# Shaping a minibinder for a DUF722 protein

The target is a DUF722 domain-containing protein from Lactobacillales.

Target sequence: MASKDFKRVEQLLEDYPKLDSEIKKRRLALLYPVREYDENIGGSKSQSNTSLAENFVVTLDQDRRLARLEEQKFIIEEVLKKLHEDDYSVIKLYYFEKPRTLTWDGIAMATRNSRSRCFEVRKTVVEEIGRKLGELD

Starting binder: SLREAQIEAEELELKEEVLNEARMMRRAAAQDPGSEFSFADIDEFERAALAKLEEIYERKLAQ

Folding the sequences together gives this model.
């Protein structure tokens, strides 16, 4: 896997704890779109048409973003659910707990793994997530 | 790049949705003499929507 793609997947894992909150936020945005035409009763007619068009496009873009977020969540969770408890703990301590306070030696001790095993778990998880994301092309 | 190609494909998909919405609006206006939207209003909606879409996707491609 190319270094740039590896780093991209690592960013998805670091953002994973915020993913449910981000999905909820975008669902709310779809339920309560800004409709200047409806909410600005004293507004100009030409400005209302422009605002309606812009809100329509923003809504389409938000729908696509929401679908992508849900796909990322599904793939990450499919990979994580197959991990043994100790391997999951490696991913949790390295990516999900912020600020990260443990070194790799500390993570190895806390999860009862060798440092080498922790790197193997990291590599395997990152590459499997990347592979599944690529399959959706 | 793969990223750029995917962004361009997404833009084309959303452009098609804008054009389809404008088509449906024109069809409804043609069938309803009491319609609140004139054809000129729909032309402006289509123009403004395509302009906004282009703005969004130019920003995405610049990243």
């Amino acid at each position: 896997m190319a270094s740039k793609d590896f780093k991209r997947v690592e960013q998805l894992l670091e953002d994973y704890p915020k993913l449910d909150s981000e999905i909820k936020k975008r669902r709310l945005a779809l339920l309560y779109p800004v409709r200047e035409y409806d909410e600005n009763i004293g507004g100009s007619k030409s400005q209302s048409n422009t605002s309606l068009a812009e809100n329509f496009v923003v809504t389409l873009d938000q729908d696509r973003r929401l679908a992508r977020l849900e796909e990322q969540k599904f793939i990450i969770e499919e990979v994580l659910k197959k991990l043994h408890e100790d391997d999951y703990s490696v991913i949790k301590l390295y990516y999900f707990e912020k600020p990260r306070t443990l070194t790799w030696d500390g993570i190895a001790m806390a999860t009862r793994n060798s440092r080498s095993r922790c790197f193997e778990v990291r590599k395997t998880v990152v590459e499997e997530i990347g592979r599944k994301l690529g399959e959706l092309d | 790049s793969l990223r750029e190609a995917q962004i361009e494909a997404e833009e084309l998909e959303l452009k098609e949705e804008v054009l389809n919405e404008a088509r449906m609006m024109r069809r409804a206006a043609a069938q309803d003499p009491g319609s609140e939207f004139s054809f000129a209003d729909i032309d402006e909606f289509e123009r403004a929507a395509l302009a906004k879409l282009e703005e969004i996707y130019e920003r995405k491609l610049a990243q």

All structures and binding outcomes here are computed rather than measured, so read each as a prediction.

## Along the binder's two helices

What's the likely effect of E21W+F45T+A49V+K52W? The starting binder, our first working design, has no reliable placement on the target, so its residues have no contacts to compare against. The likely result is a loss in binding. The variant can't be placed either, which leaves the cause unclear.

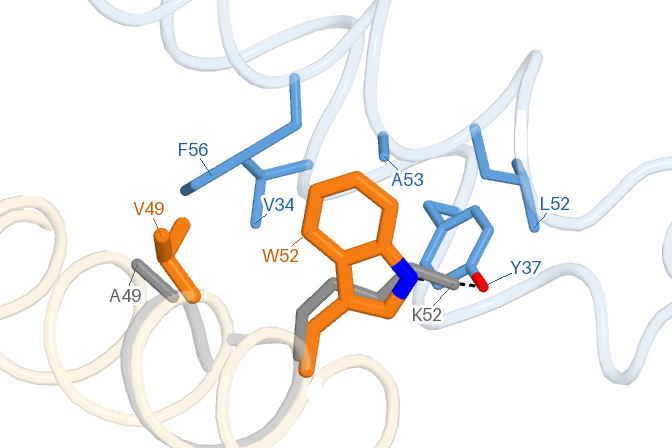
K52W and A49V near target Leu52, Ala53 and Phe56, designs overlaid, with old side chains gray, new ones orange and target residues blue. Throughout, dashed lines are the polar contacts of just the one model drawn; the discussion ignores those that don't recur across predictions.

How does E21Q+Q31E+D41Q+A62R alter the way the binder recognises the target? Predicted recognition is about the same, so the substitutions are set aside. A pose does emerge, though: binder Gln21 rests against target Phe56, and binder Gln41 against target Asn49. Binder Glu31 and Arg62 find no lasting partner.

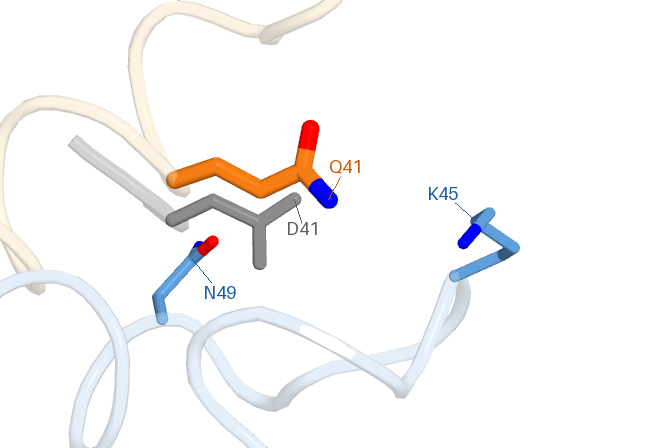
D41Q with target Lys45 and Asn49.

Does E17W+K60Y, which trades a charge for an aromatic ring on each helix, make this binder stickier? No, it is predicted to be less sticky. Large rings generally help when they have a surface to settle on, and no dependable pose shows one here.

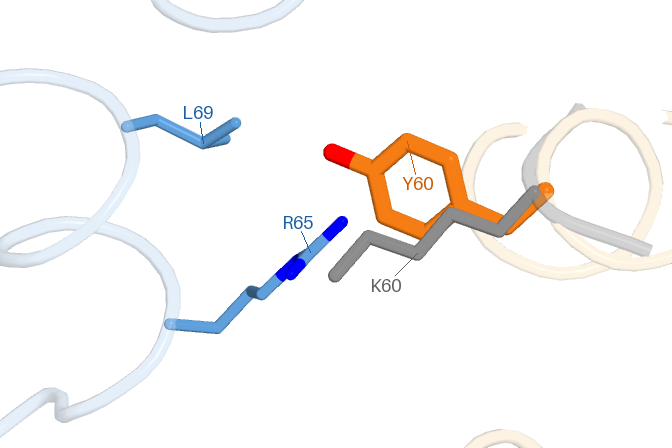
K60Y near target Arg65 and Leu69, designs overlaid.

Does the E21Y+L53W variant outperform the working design at binding? No, they are expected to perform alike. Binder Tyr21 leans on target Phe56, while binder Trp53 only grazes target Val57, perhaps burying too little of its ring to matter.

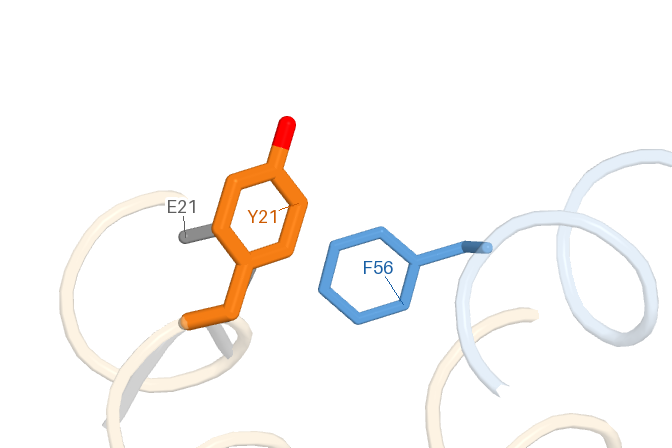
E21Y beside target Phe56, designs overlaid.

Should L2K+E13N+L53V+K60R be avoided? As a set, yes: predicted binding drops. The variant has no clear position on the target, so contacts offer no explanation.

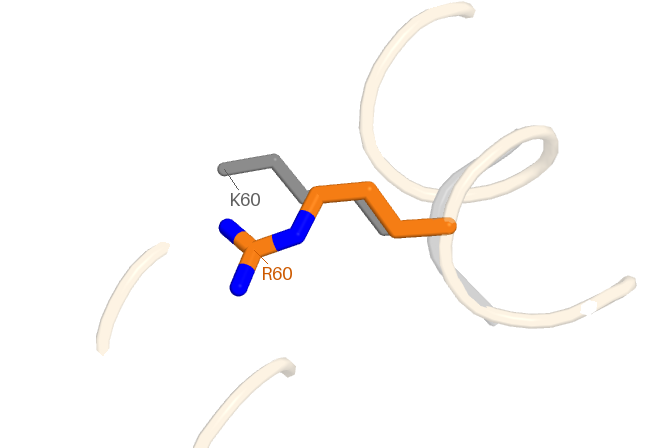
K60R in an overlay of the designs, with no target residue close enough to draw.

What's the likely effect of E10D+E17V+E21L, all on the first helix? Probably no real change in predicted binding. Shortening one acidic side chain and making two others hydrophobic still leaves the pose uncertain.

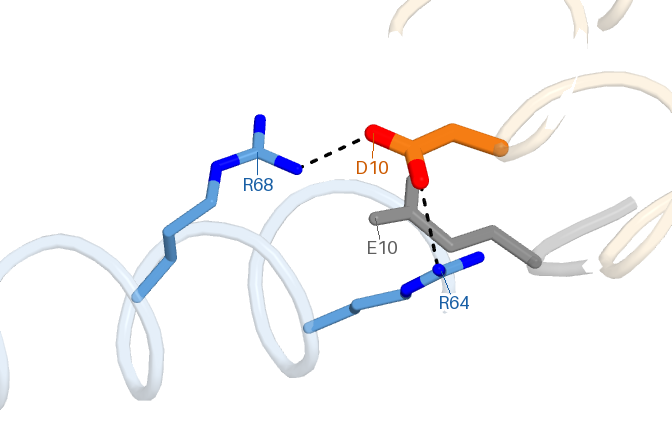
E10D with target Arg64 and Arg68.

How does E21R+L53M+I56A alter recognition of the target? Modelled recognition worsens. Trimming binder Ile56 to alanine may remove useful hydrophobic surface, but with three substitutions and no trustworthy pose, that is only a guess.

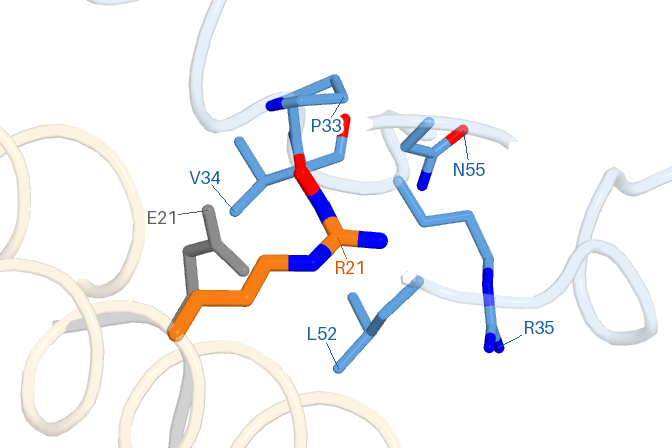
E21R near target Val34, Arg35, Leu52 and Asn55, designs overlaid.

## Around the middle of the binder's second helix

Does L2I+A48V make the binder stickier? No, the prediction is that it sticks about equally well. Binder Val48 sits against target Thr50 and Ala53, while binder Ile2 makes no consistent contact. That small patch seems insufficient to improve binding.

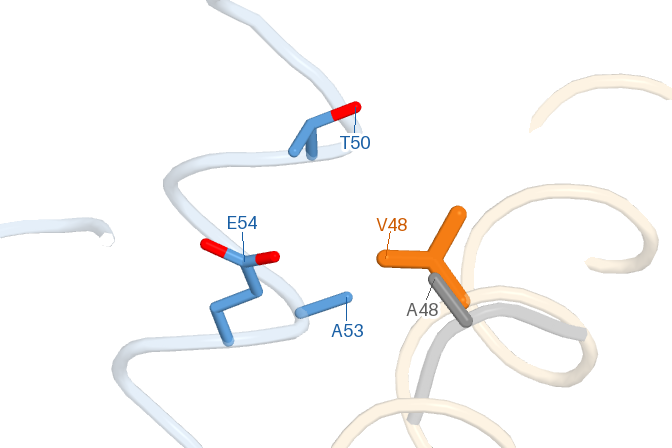
A48V with target Thr50, Ala53 and Glu54.

Does E10D+V18M+F45L+K52R outperform the working design? No, its computed binding is weaker, and its placement is unresolved. Like the earlier variant containing F45T, it loses the ring at binder position 45. That ring may matter, though neither variant isolates it.

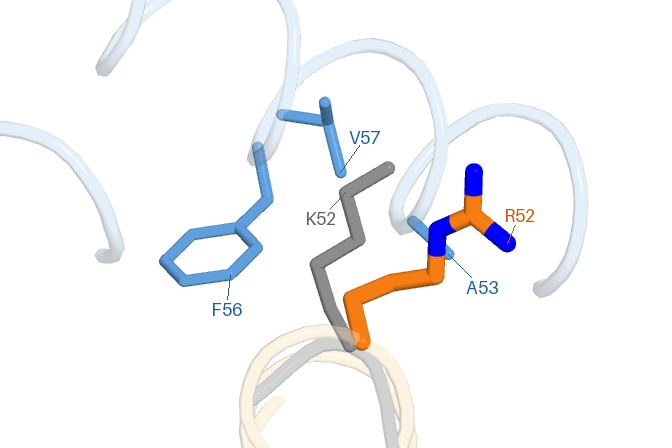
K52R near target Ala53, Phe56 and Val57, designs overlaid.

Should E17D+A49L, a shorter acid on the first helix and a bulkier side chain on the second, be avoided? Yes, binding is expected to fall, with no reliable contacts to say why. The working design is still the starting sequence.

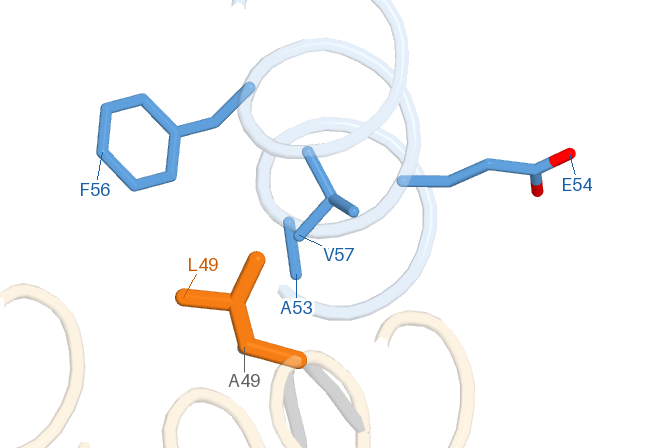
A49L near target Ala53, Glu54, Phe56 and Val57, designs overlaid.

## The binder's N-terminal end and second helix

What's the likely effect of Q6R+F45W, which adds a positive charge early in the first helix and enlarges a ring on the second? The prediction is a large gain in binding, and this variant becomes the working design.

The binder now takes up a defined pose. Its Trp45 lies against target Leu52, Ala53 and Phe56, a hydrophobic patch that plausibly suits tryptophan's broad ring. Its Arg6 forms a salt bridge with target Glu135 and also presses against target Arg68, despite their shared charge. The pair may anchor separate parts of the interface, but neither substitution can be credited alone.

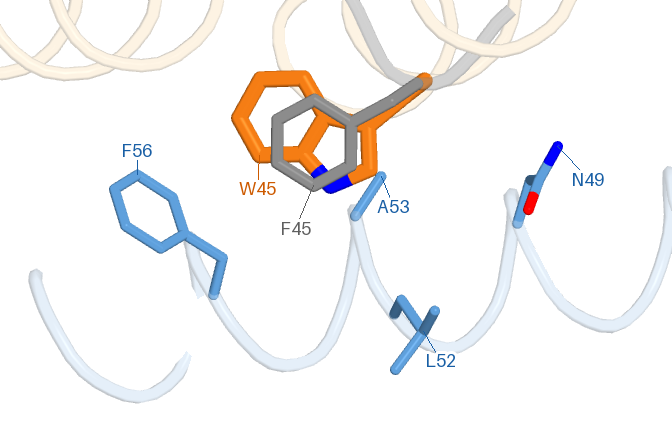
F45W with target Asn49, Leu52, Ala53 and Phe56.

How does L2P+A5R+K52E alter recognition? In the working design, binder Leu2 touches target Gly134, binder Ala5 has no regular partner, and binder Lys52 lies along target Glu54 and Val57. Predicted recognition improves, and all three substitutions carry forward.

Binder Pro2 now meets target Leu136 and Asp137, and binder Arg5 forms a salt bridge with that same aspartate. Proline is usually tolerated at the start of a helix, and arginine complements the target's acidic tail. There are apparent costs, too. Binder Glu52 keeps the old packing but puts a negative charge near target Glu54, and binder Glu10 now sits near target Asp61. Target Lys45 also loses a backbone hydrogen bond with binder Glu36 and a salt bridge with binder Asp41. The gains at the tail probably outweigh these costs.

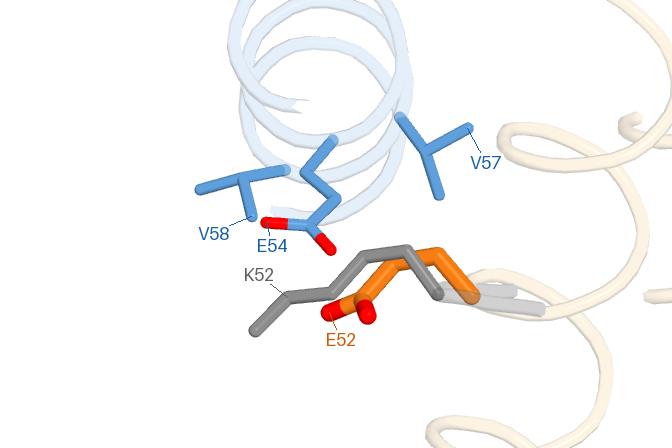
K52E with target Glu54, Val57 and Val58.

## Along the target helix from Asn49 to Arg64

Does E13G+V18S+A62L+Q63V make the binder stickier? Beforehand, binder Glu13 packs against target Arg64 in a salt bridge, and binder Val18 touches target Phe56. At the binder's far end, Ala62 brushes target Lys4, while Gln63 makes backbone hydrogen bonds with target Lys4 and Arg8. The answer is no: the variant is predicted to be far less sticky.

The defined pose disappears. Glycine removes the salt bridge and tends to loosen helices, while serine gives up hydrophobic packing. Either could contribute, as could the changes at the far end.

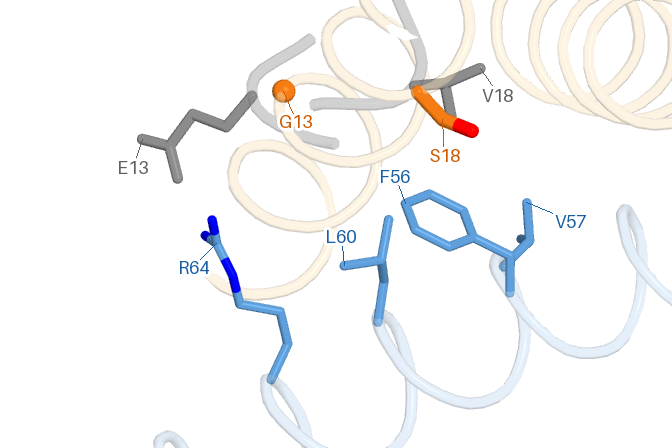
V18S and E13G near target Phe56, Val57, Leu60 and Arg64, designs overlaid.

Does E13G+E17Y+E21S+A48V outperform the working design? There, binder Glu13, Glu17, Glu21 and Ala48 contact target Arg64, Leu60, Phe56 and Thr50, respectively. No, its modelled binding is far weaker, and it can no longer be placed with confidence.

E13G is common to this variant and the previous one, making it a suspect, though it is never tried alone. The short serine at binder position 21 may also struggle to reach target Phe56.

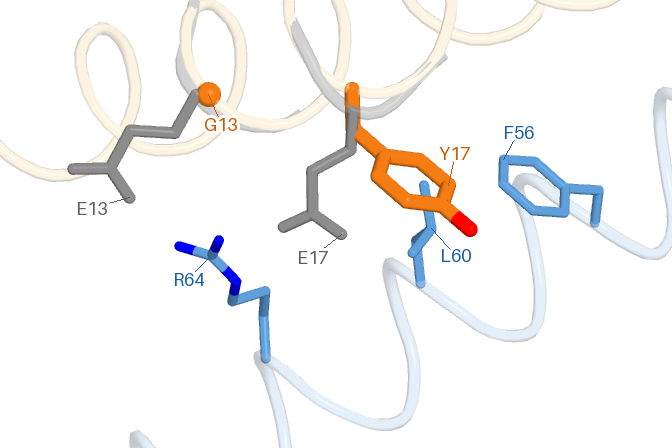
E17Y and E13G near target Phe56, Leu60 and Arg64, designs overlaid.

Should F37I+E52D be avoided? Binder Phe37, in the loop between the helices, rests on target Asn49 and Leu52, and binder Glu52 on target Glu54 and Val57. Yes, predicted binding drops sharply, and the working design stays as it is.

No reliable pose remains. Isoleucine may fail to cover the surface that the ring did, while aspartate keeps the negative charge with less side chain available for packing.

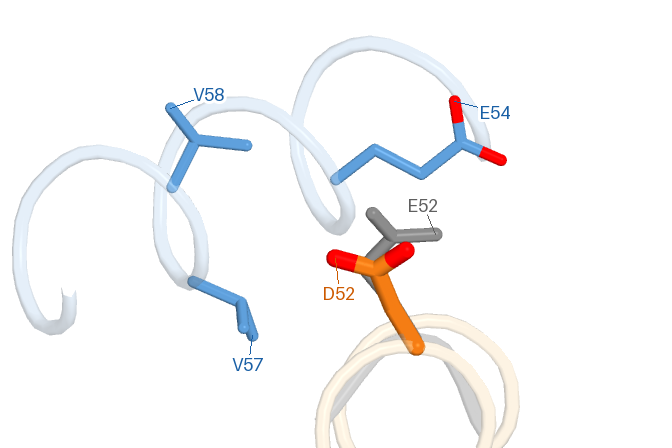
E52D near target Glu54, Val57 and Val58, designs overlaid.

What's the likely effect of E17K+E21Q+D41K+E52K? Going in, binder Glu17 touches target Leu60, binder Glu21 touches target Phe56, binder Asp41 just reaches target Asn49, and binder Glu52 lies against target Glu54 and Val57. A gain in binding is predicted, and the variant becomes the working design.

Binder Lys17, Gln21 and Lys52 keep the same packing partners, and position 52 no longer sets an acid against target Glu54. Binder Lys41 makes a backbone hydrogen bond with target Asn49, which also gains a hydrogen bond with binder Glu44. Binder Glu10 no longer crowds target Asp61, although binder Leu14 loses touch with target Arg64, and binder Trp45 with target Leu52. Less repulsion and better hydrogen bonding plausibly explain the gain. The return to lysine suggests that K52E was merely a passenger earlier, but no variant tests it alone.

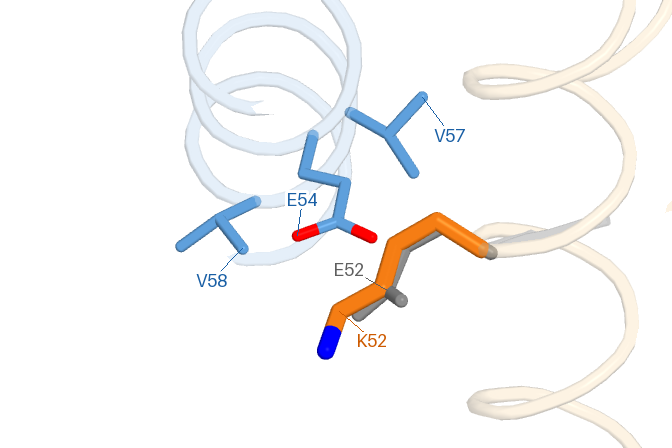
E52K with target Glu54, Val57 and Val58.

## The interface as a whole

This working design is the best overall, with far better predicted binding than the start and a confidently modelled interface. It carries L2P+A5R+Q6R+E17K+E21Q+D41K+F45W.

Final binder: SPRERRIEAEELELKEKVLNQARMMRRAAAQDPGSEFSFAKIDEWERAALAKLEEIYERKLAQ

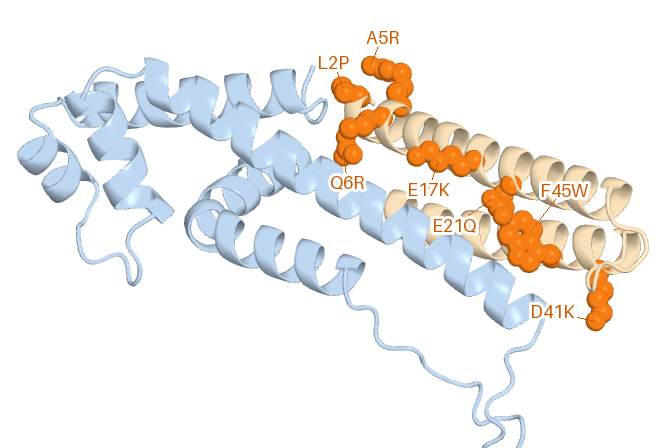
The final complex, with the target pale blue, the binder pale orange and side chains that differ from the start as orange spheres.

The predictions favor a binder that engages both the target's exposed helix and its acidic tail. Along the helix, they favor a large aromatic at binder position 45, against target Ala53 and Phe56. Hydrophobic binder Leu14 and Leu53 cover target Leu60 and Val57, while the long polar side chains of binder Lys17 and Gln21 reach target Leu60 and Phe56. Around this core, binder Lys41 and Glu44 hydrogen-bond with target Asn49, and binder Lys52 and Lys60 bring positive charge to target Glu54 and Asp61.

At the tail, the predictions favor a positively charged start to the first helix. Binder Arg3 and Arg6 pair with target Glu135, binder Arg5 pairs with target Asp137, and the compact binder Pro2 tucks against target Leu136.

They disfavor combinations that put glycine at binder position 13, remove the ring at 37 or 45, or shrink 18 or 21 to serine or 52 to aspartate. Since every substitution comes with others, these cautions are firmer for the combinations than for any single position.